Side-chain changes in a minibinder against a DUF4920 domain

The binder covered a surface made mostly of loops, with a few strand residues and a short helix alongside, on a DUF4920 domain-containing protein from Flavobacteriaceae. All structures and outcomes were computed rather than measured, with each effect inferred by comparing predicted interfaces.

Target sequence: MKNLVKFCAIAIFVFASCKTGSLEKETVKKEQQEIVAFDSFGDKITNDAVITSSEMLAKFNTLKVGDTLNVKFASNIKEVCTKKGCWMKLPLNDAEETMVTFKDYGFFMPLDAKDREVIVEGKAFVKETSVAELQHYAEDAGKTKEEIAQITVPKKEFAFEANGVLMKK

Starting binder, 69 residues: GEDRERREERYRRFFEAHRDDFRELPPSEYDRFKRFMEGEGDPEEMLRIMENYERNFERQEELYERRRQ

Co-folded model of the target and the binder:
């Protein structure tokens, strides 16, 4: 009888240890507190496996036209389209930037988001556009002859299509 | 058919309505919309993008108007 009671007490203690999943609850609470620090746009993404903007630039410099890279990187918002929020510019260094658009245009950024810290997840790629092609795009977009004539240099684009964004509150 | 003509007319209206905004798009995005106007690309993707873009554009216009008042 004493051994059976000890065995039952051990089993109850083991179940109580499983029920002290308060350690799991404490872990969940800590994660929830960290999540509250960001506003989320588009797909839910996490703040792990994030590379720096300098590392993102290094990866852009290895990409060839036609390649894509799925990646998550951190930066701050240099500029947002103030009318719509359908694009933003993120610096990669003091001189270079990426222009970010949003998958299927399913979400826009707040119009007052300039200077906010962000983490973006998505597809990185590069494009070069000739002078002739840029002029053609401008004509199709309804730009004036004067505006079109000012297009004299090809454009290298570091492009990013974000499926999700975390923006620091 | 008639459904294709309706989609093409709807896409044309979309492009006309947002032509000034398209001046500010990245060249890669402008190229994608140009291909859509030329009948290239996935029609379901085109419709999804148009509907999303106009919904979010209208939402931002409403927020912008309230900020000015």
């Amino acid at each position: 009888m004493k051994n059976l009671v000890k065995f039952c007490a051990i089993a109850i203690f083991v179940f109580a240890s499983c029920k002290t999943g308060s350690l799991e609850k404490e872990t969940v609470k800590k994660e929830q507190q960290e999540i509250v620090a960001f506003d989320s746009f588009g797909d839910k993404i996490t703040n792990d496996a994030v590379i720096t903007s300098s590392e993102m630039l290094a990866k852009f410099n290895t990409l060839k036209v036609g390649d894509t890279l799925n990646v998550k990187f951190a930066s701050n918002i240099k500029e947002v389209c103030t009318k719509k929020g359908c694009w933003m510019k993120l610096p990669l260094n003091d001189a270079e930037e990426t222009m970010v658009t949003f998958k299927d245009y399913g979400f826009f950024m707040p119009l007052d988001a300039k200077d906010r810290e962000v983490i973006v997840e998505g597809k990185a790629f590069v494009k070069e556009t000739s002078v002739a092609e840029l002029q053609h795009y401008a004509e199709d977009a309804g730009k004036t002859k004067e505006e079109i004539a000012q297009i004299t240099v090809p454009k290298k684009e570091f492009a990013f299509e974000a499926n999700g964004v975390l923006m620091k509150k | 058919g008639e459904d294709r003509e309706r989609r093409e007319e709807r896409y044309r209206r979309f492009f006309e309505a947002h032509r000034d905004d398209f001046r500010e798009l990245p060249p890669s995005e402008y190229d994608r919309f140009k291909r859509f106007m030329e009948g290239e690309g996935d029609p379901e993707e085109m419709l999804r993008i148009m509907e999303n873009y106009e919904r979010n554009f209208e939402r931002q216009e409403e927020l912008y108007e309230r900020r000015r008042q």

Below, residues numbered up to 69 are the binder's, and all higher numbers are the target's. Each candidate was made from and compared with the baseline, the best design up to that point.

Y30F+R48Q likely made the binder looser than the starting design. In the second helix, F30 kept the tyrosine's contact with Y137 and added A141. In the third, neutral Q48 gave up the arginine's salt bridge to D104. New contacts elsewhere, including an R23 salt bridge to E147, apparently did not compensate. Neither change could be blamed individually, and both were dropped.

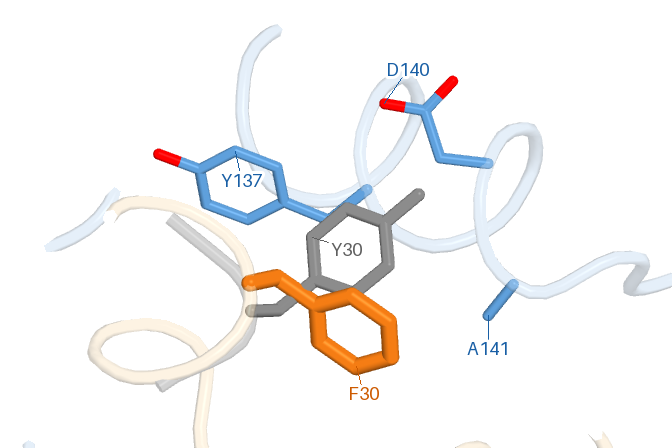
Y30F near target Y137, D140 and A141, with the old side chain gray, the new one orange and target residues blue. Dashes in these pictures mark polar contacts in a single prediction; the text counts only contacts that most of the models share.

Y64S probably left the binder holding the target just as tightly. Late in the third helix, tyrosine and serine alike only grazed L111, so the ring seemed to offer little in this pose. The baseline stayed.

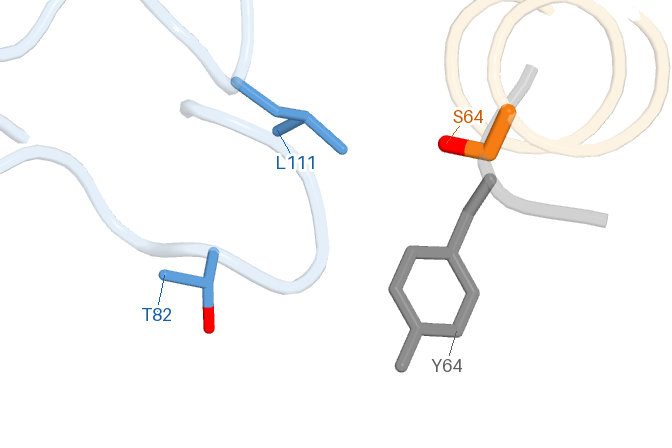
Y64S beside target T82 and L111.

Predicted binding after Y53F improved. This third-helix ring still lay against Y105 and F108, though no longer C86. Removing the hydroxyl may have suited these aromatic surroundings by sparing a polar group from burial. The interface also shifted: E24 gained contacts with C81 and K83 and a backbone hydrogen bond with W87, while D31 lost its salt bridge to K127 and E45 moved away from the like-charged D104. Y53F became the baseline.

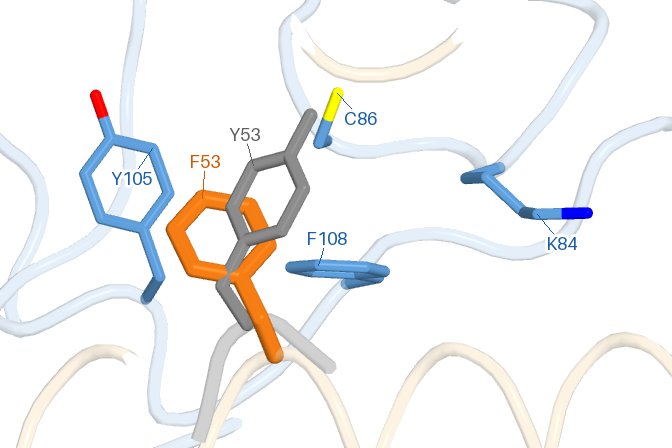
Y53F among target K84, C86, Y105 and F108.

Next came E54R+F57V, and the resulting binder was predicted to be tighter than the baseline. Position 54 made no lasting target contact with either charge, while V57 retained the phenylalanine's contacts with K84 and F108. Farther along the third helix, E61 now met K84 and Y64 met L111, although E24 lost a salt bridge to K83. The smaller valine may have let the helix settle closer, but its effect was not isolated. Both changes were carried forward.

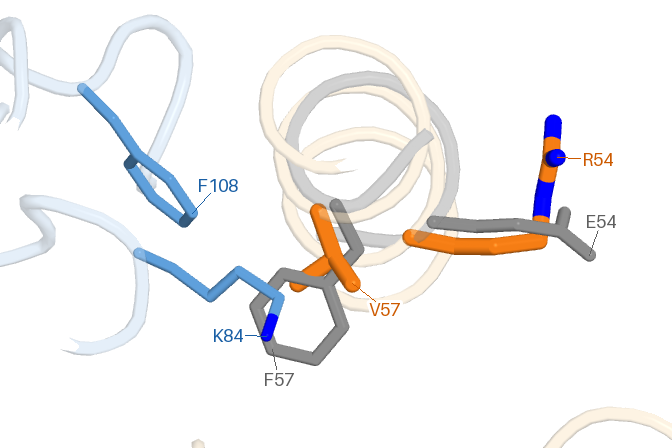
F57V and E54R with target K84 and F108.

The N52R+V57L variant was expected to be far less able to bind. N52 had hydrogen-bonded to the backbone of D104, and arginine traded that bond for a salt bridge to its side chain. L57 kept K84 but lost F108. Both losses suggested a poorer fit of the third helix against the target loop, and the baseline was retained.

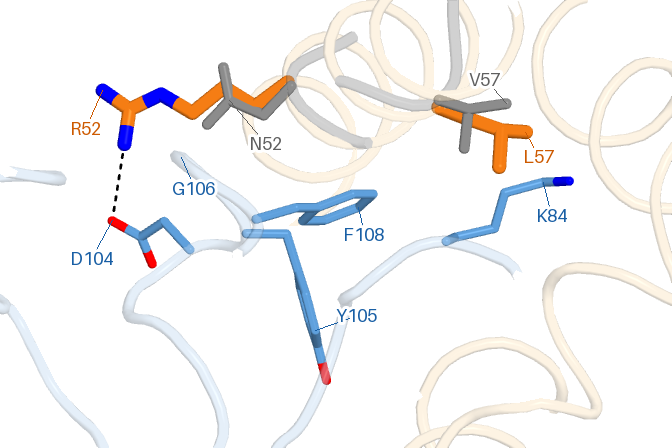
N52R and V57L with target K84, D104, Y105, G106 and F108.

With S28D+E61N, the modelled association seemed to hold. In the second helix, S28 had only brushed K127 and Y137, whereas aspartate formed a salt bridge with K127. N61 hydrogen-bonded to K84 where glutamate had rested against it. These polar pairings, perhaps competing with water, brought no net gain and were not adopted.

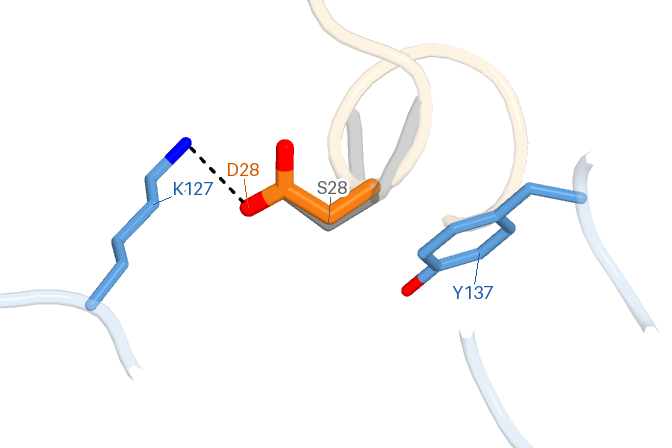
S28D near target K127 and Y137.

K34R+E58L likely made the binder neither tighter nor looser. Although still positive, R34 did not keep the lysine's salt bridge from the second helix to D140. Position 58 stayed clear of the target, and Y64 gained a hydrogen bond to the L111 backbone. The D140 bridge looked dispensable here, and the baseline stood.

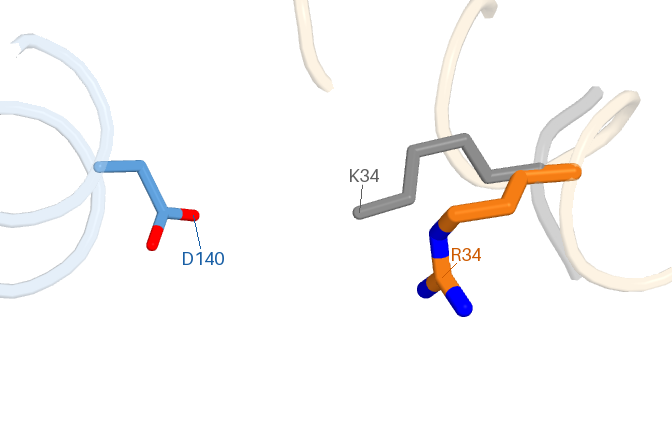
K34R beside target D140.

E24W probably left the binder gripping the target less tightly. At this first-helix position, tryptophan preserved the K83 contact and the backbone hydrogen bond with W87 but lost C81. The rigid ring may have fitted this loop less well than a slender, flexible glutamate, so E24 stayed.

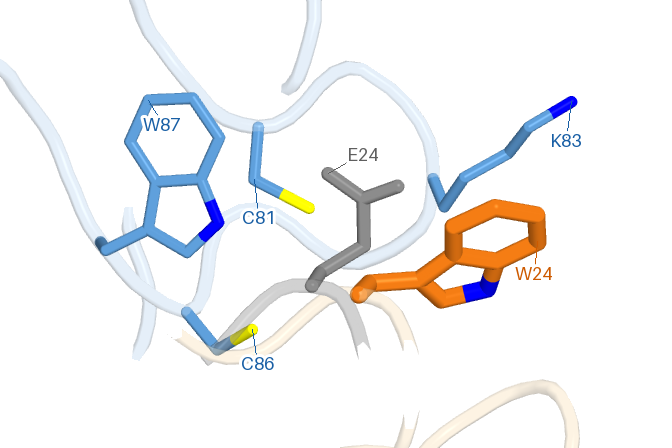
E24W among target C81, K83, C86 and W87.

Computed binding after E61D+Y64K remained comparable. D61 turned a simple contact with K84 into a salt bridge. K64 still touched L111 and added a hydrogen bond to the K83 backbone, but brought its positive charge close to K84. With Q60 also losing F108, gains and costs may have cancelled. The pair was set aside.

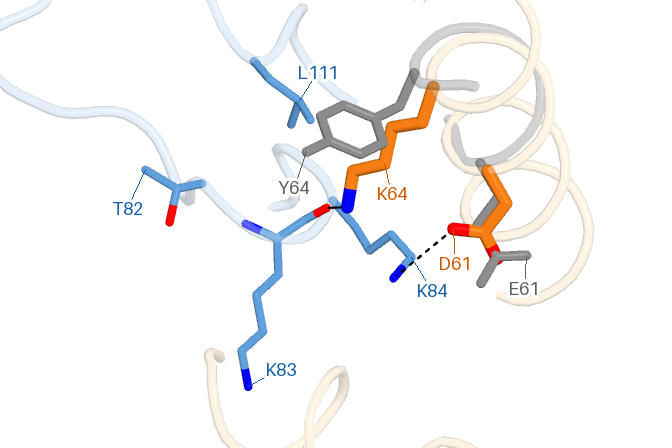
Y64K and E61D near target T82, K83, K84 and L111.

The next candidate, E29K+R48E, was predicted to bind as tightly as the baseline. In the second helix, K29 lost the glutamate's hydrogen bond to Y105 but lay against both Y105 and T101. E48 abandoned the salt bridge to D104, and N52 lost touch with G106. Neither original charge appeared essential, so the lost D104 bridge was an unconvincing sole explanation for the Y30F+R48Q result. The baseline was unchanged.

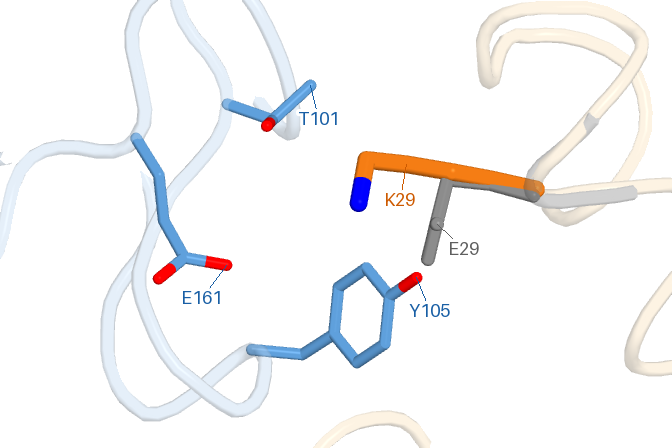
E29K near target T101, Y105 and E161.

The N56L variant was thought to be less able to bind. From the third helix, N56 had hydrogen-bonded to the backbone of Y105 and G106 while touching F107 and F108. Leucine kept those aromatic neighbours but could not form the bonds, probably leaving backbone polar groups covered without a partner. N56 was retained.

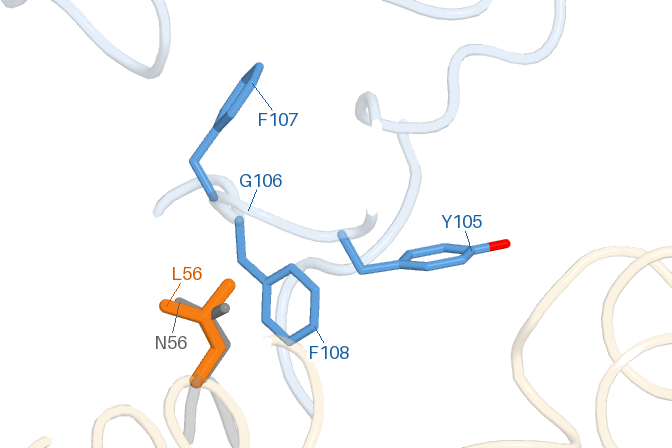
N56L against target Y105, G106, F107 and F108.

With E24I+K34E, the predicted association deteriorated sharply. I24 touched K83, K84 and C86 but lost C81 and the backbone hydrogen bond with W87, while E34 could not pair with the acidic D140. D21 also lost K84, and P26 lost M99 while gaining W87. Since K34R had shed the same D140 bridge without evident cost, displacement around position 24 was a plausible cause, though the charge reversal could have contributed. Neither change was kept.

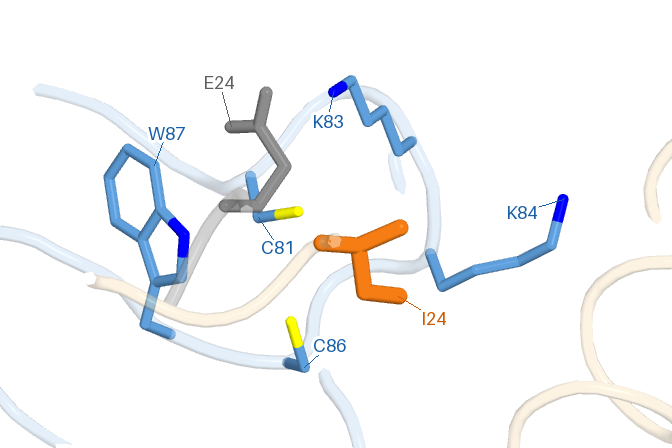
E24I among target C81, K83, K84, C86 and W87.

D21Y likely made the binder looser than the baseline. The first-helix aspartate had formed a salt bridge with K84, whereas tyrosine lay against K83 and K84 with no charge to pair. R67 gained a bridge to D112. The contacts did not reveal whether lost charge or added bulk mattered more, and D21 stayed.

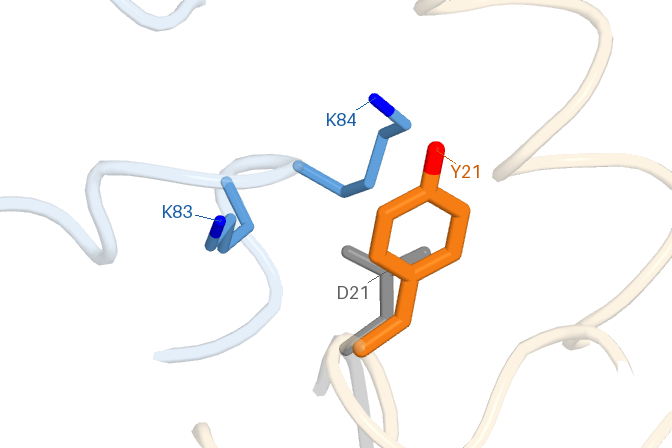
D21Y beside target K83 and K84.

P26Y probably left the binder holding the target far less tightly, and the complex could not be placed reliably. In the loop between the first two helices, proline had nestled against the strand residues M99 and T101. Tyrosine may have been too large for that spot or freed a loop that proline had restrained. It was discarded.

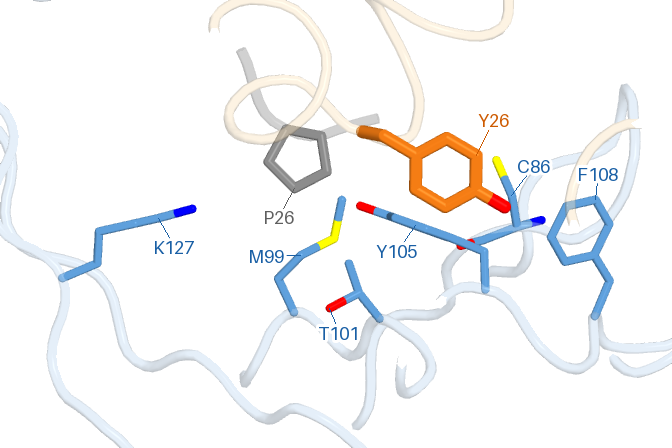
P26Y laid onto the earlier design's pose, among target C86, M99, T101, Y105, F108 and K127.

Modelled binding after E29D stayed comparable. The shorter acid kept the hydrogen bond to Y105 but no longer rested against that residue. Like the lysine result, this suggested a tolerant position, and the baseline kept E29.

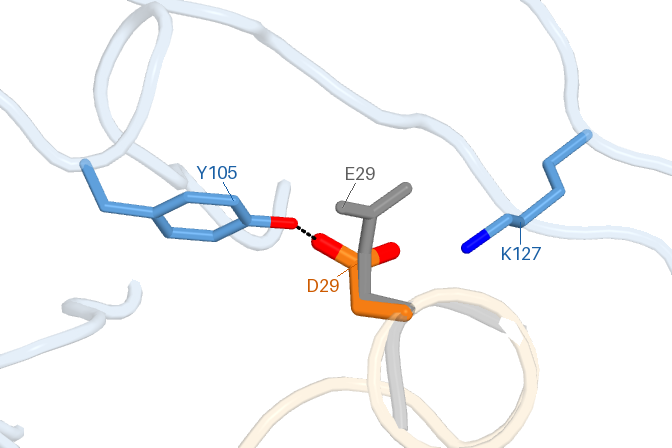
E29D near target Y105 and K127.

F33A+F53N came next, and was predicted to be a far looser binder, with no dependable bound arrangement. F33 had contacted Y105 from the second helix, and F53 had met Y105 and F108 from the third. Small or polar replacements probably dismantled this aromatic cluster and may have disturbed the binder's own fold. Their shares could not be separated, and both rings stayed.

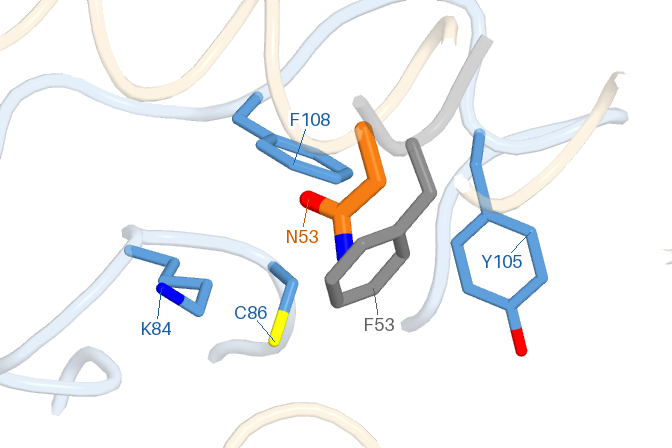
F53N among target K84, C86, Y105 and F108.

The R23M+E61P variant was expected to be less able to bind. In the first helix, R23 had only skimmed D140 and A141, and methionine made no persistent contact. P61 lost K84, while Q60 shifted from F108 to L111. Asparagine and aspartate had been tolerated at 61, so proline may have distorted the third helix, although R23M was not tested alone. The baseline remained.

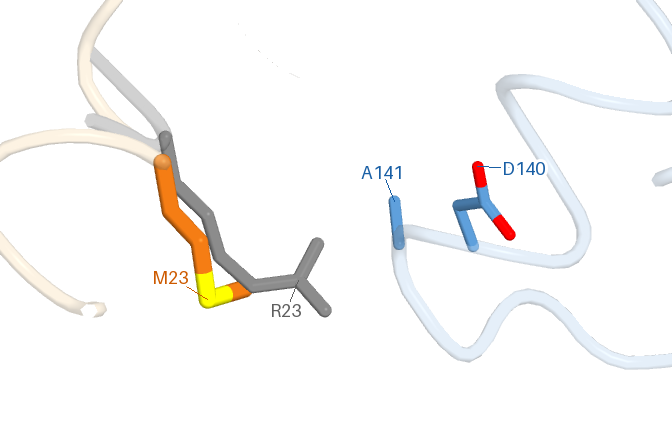
R23M near target D140 and A141.

With D21I, the computed association seemed to hold. Isoleucine touched K84 without a salt bridge, while neighbouring D20 formed one with K83. That substitute pairing, or the smaller side chain, might explain why isoleucine fared better than tyrosine. The change was not adopted.

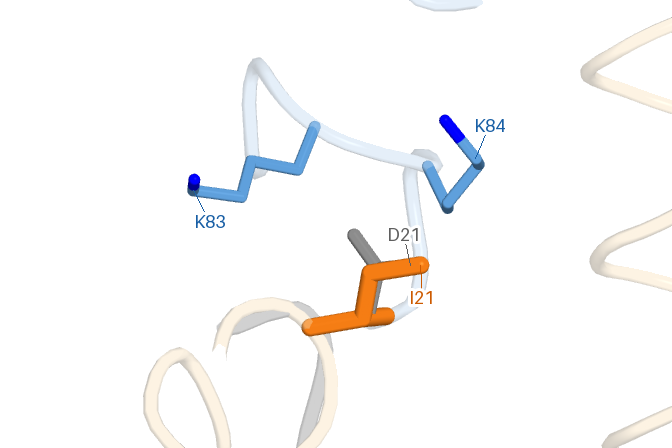
D21I beside target K83 and K84.

The best design overall was Y53F+E54R+F57V, which had a confidently modelled interface and was predicted to bind far better than the start.

Final sequence: GEDRERREERYRRFFEAHRDDFRELPPSEYDRFKRFMEGEGDPEEMLRIMENFRRNVERQEELYERRRQ

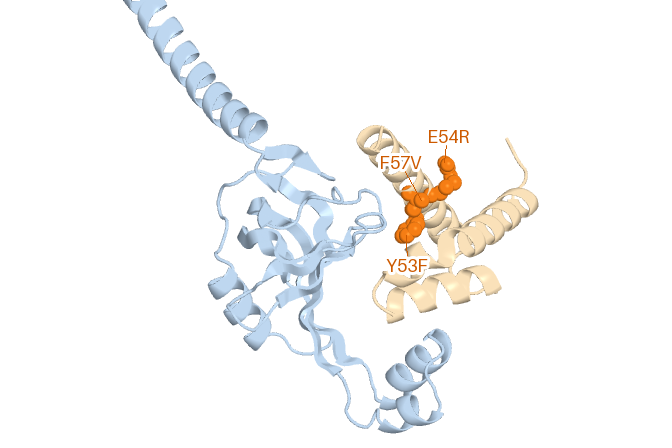
The final complex, with the target pale blue, the binder pale orange and side chains that differ from the start as orange spheres.

The predictions favored a nonpolar center around target Y105 and F108, supplied by binder F33, F53 and V57. Phenylalanine was preferred to tyrosine at 53, while the support for valine at 57 came only from paired changes. They also favored short amides that could hydrogen-bond to the target backbone from D104 to G106, most clearly N56 and probably N52. Q60 bonded similarly to K84 and M109 but was never varied. Beside this center, the models preferred compact proline at 26 against M99 and T101, and glutamate at 24 along C81, K83 and W87.

Positions 28, 29, 48, 58 and 64 tolerated some substitution, mostly in pairs, and adding a salt bridge was no reliable route to tighter predicted binding. The predictions argued against bulky rings at 21, 24 and 26 and leucine at 56. Less certainly, they argued against arginine at 52, leucine at 57, isoleucine at 24, an acid at 34, proline within the third helix, and removing the rings at 33 and 53.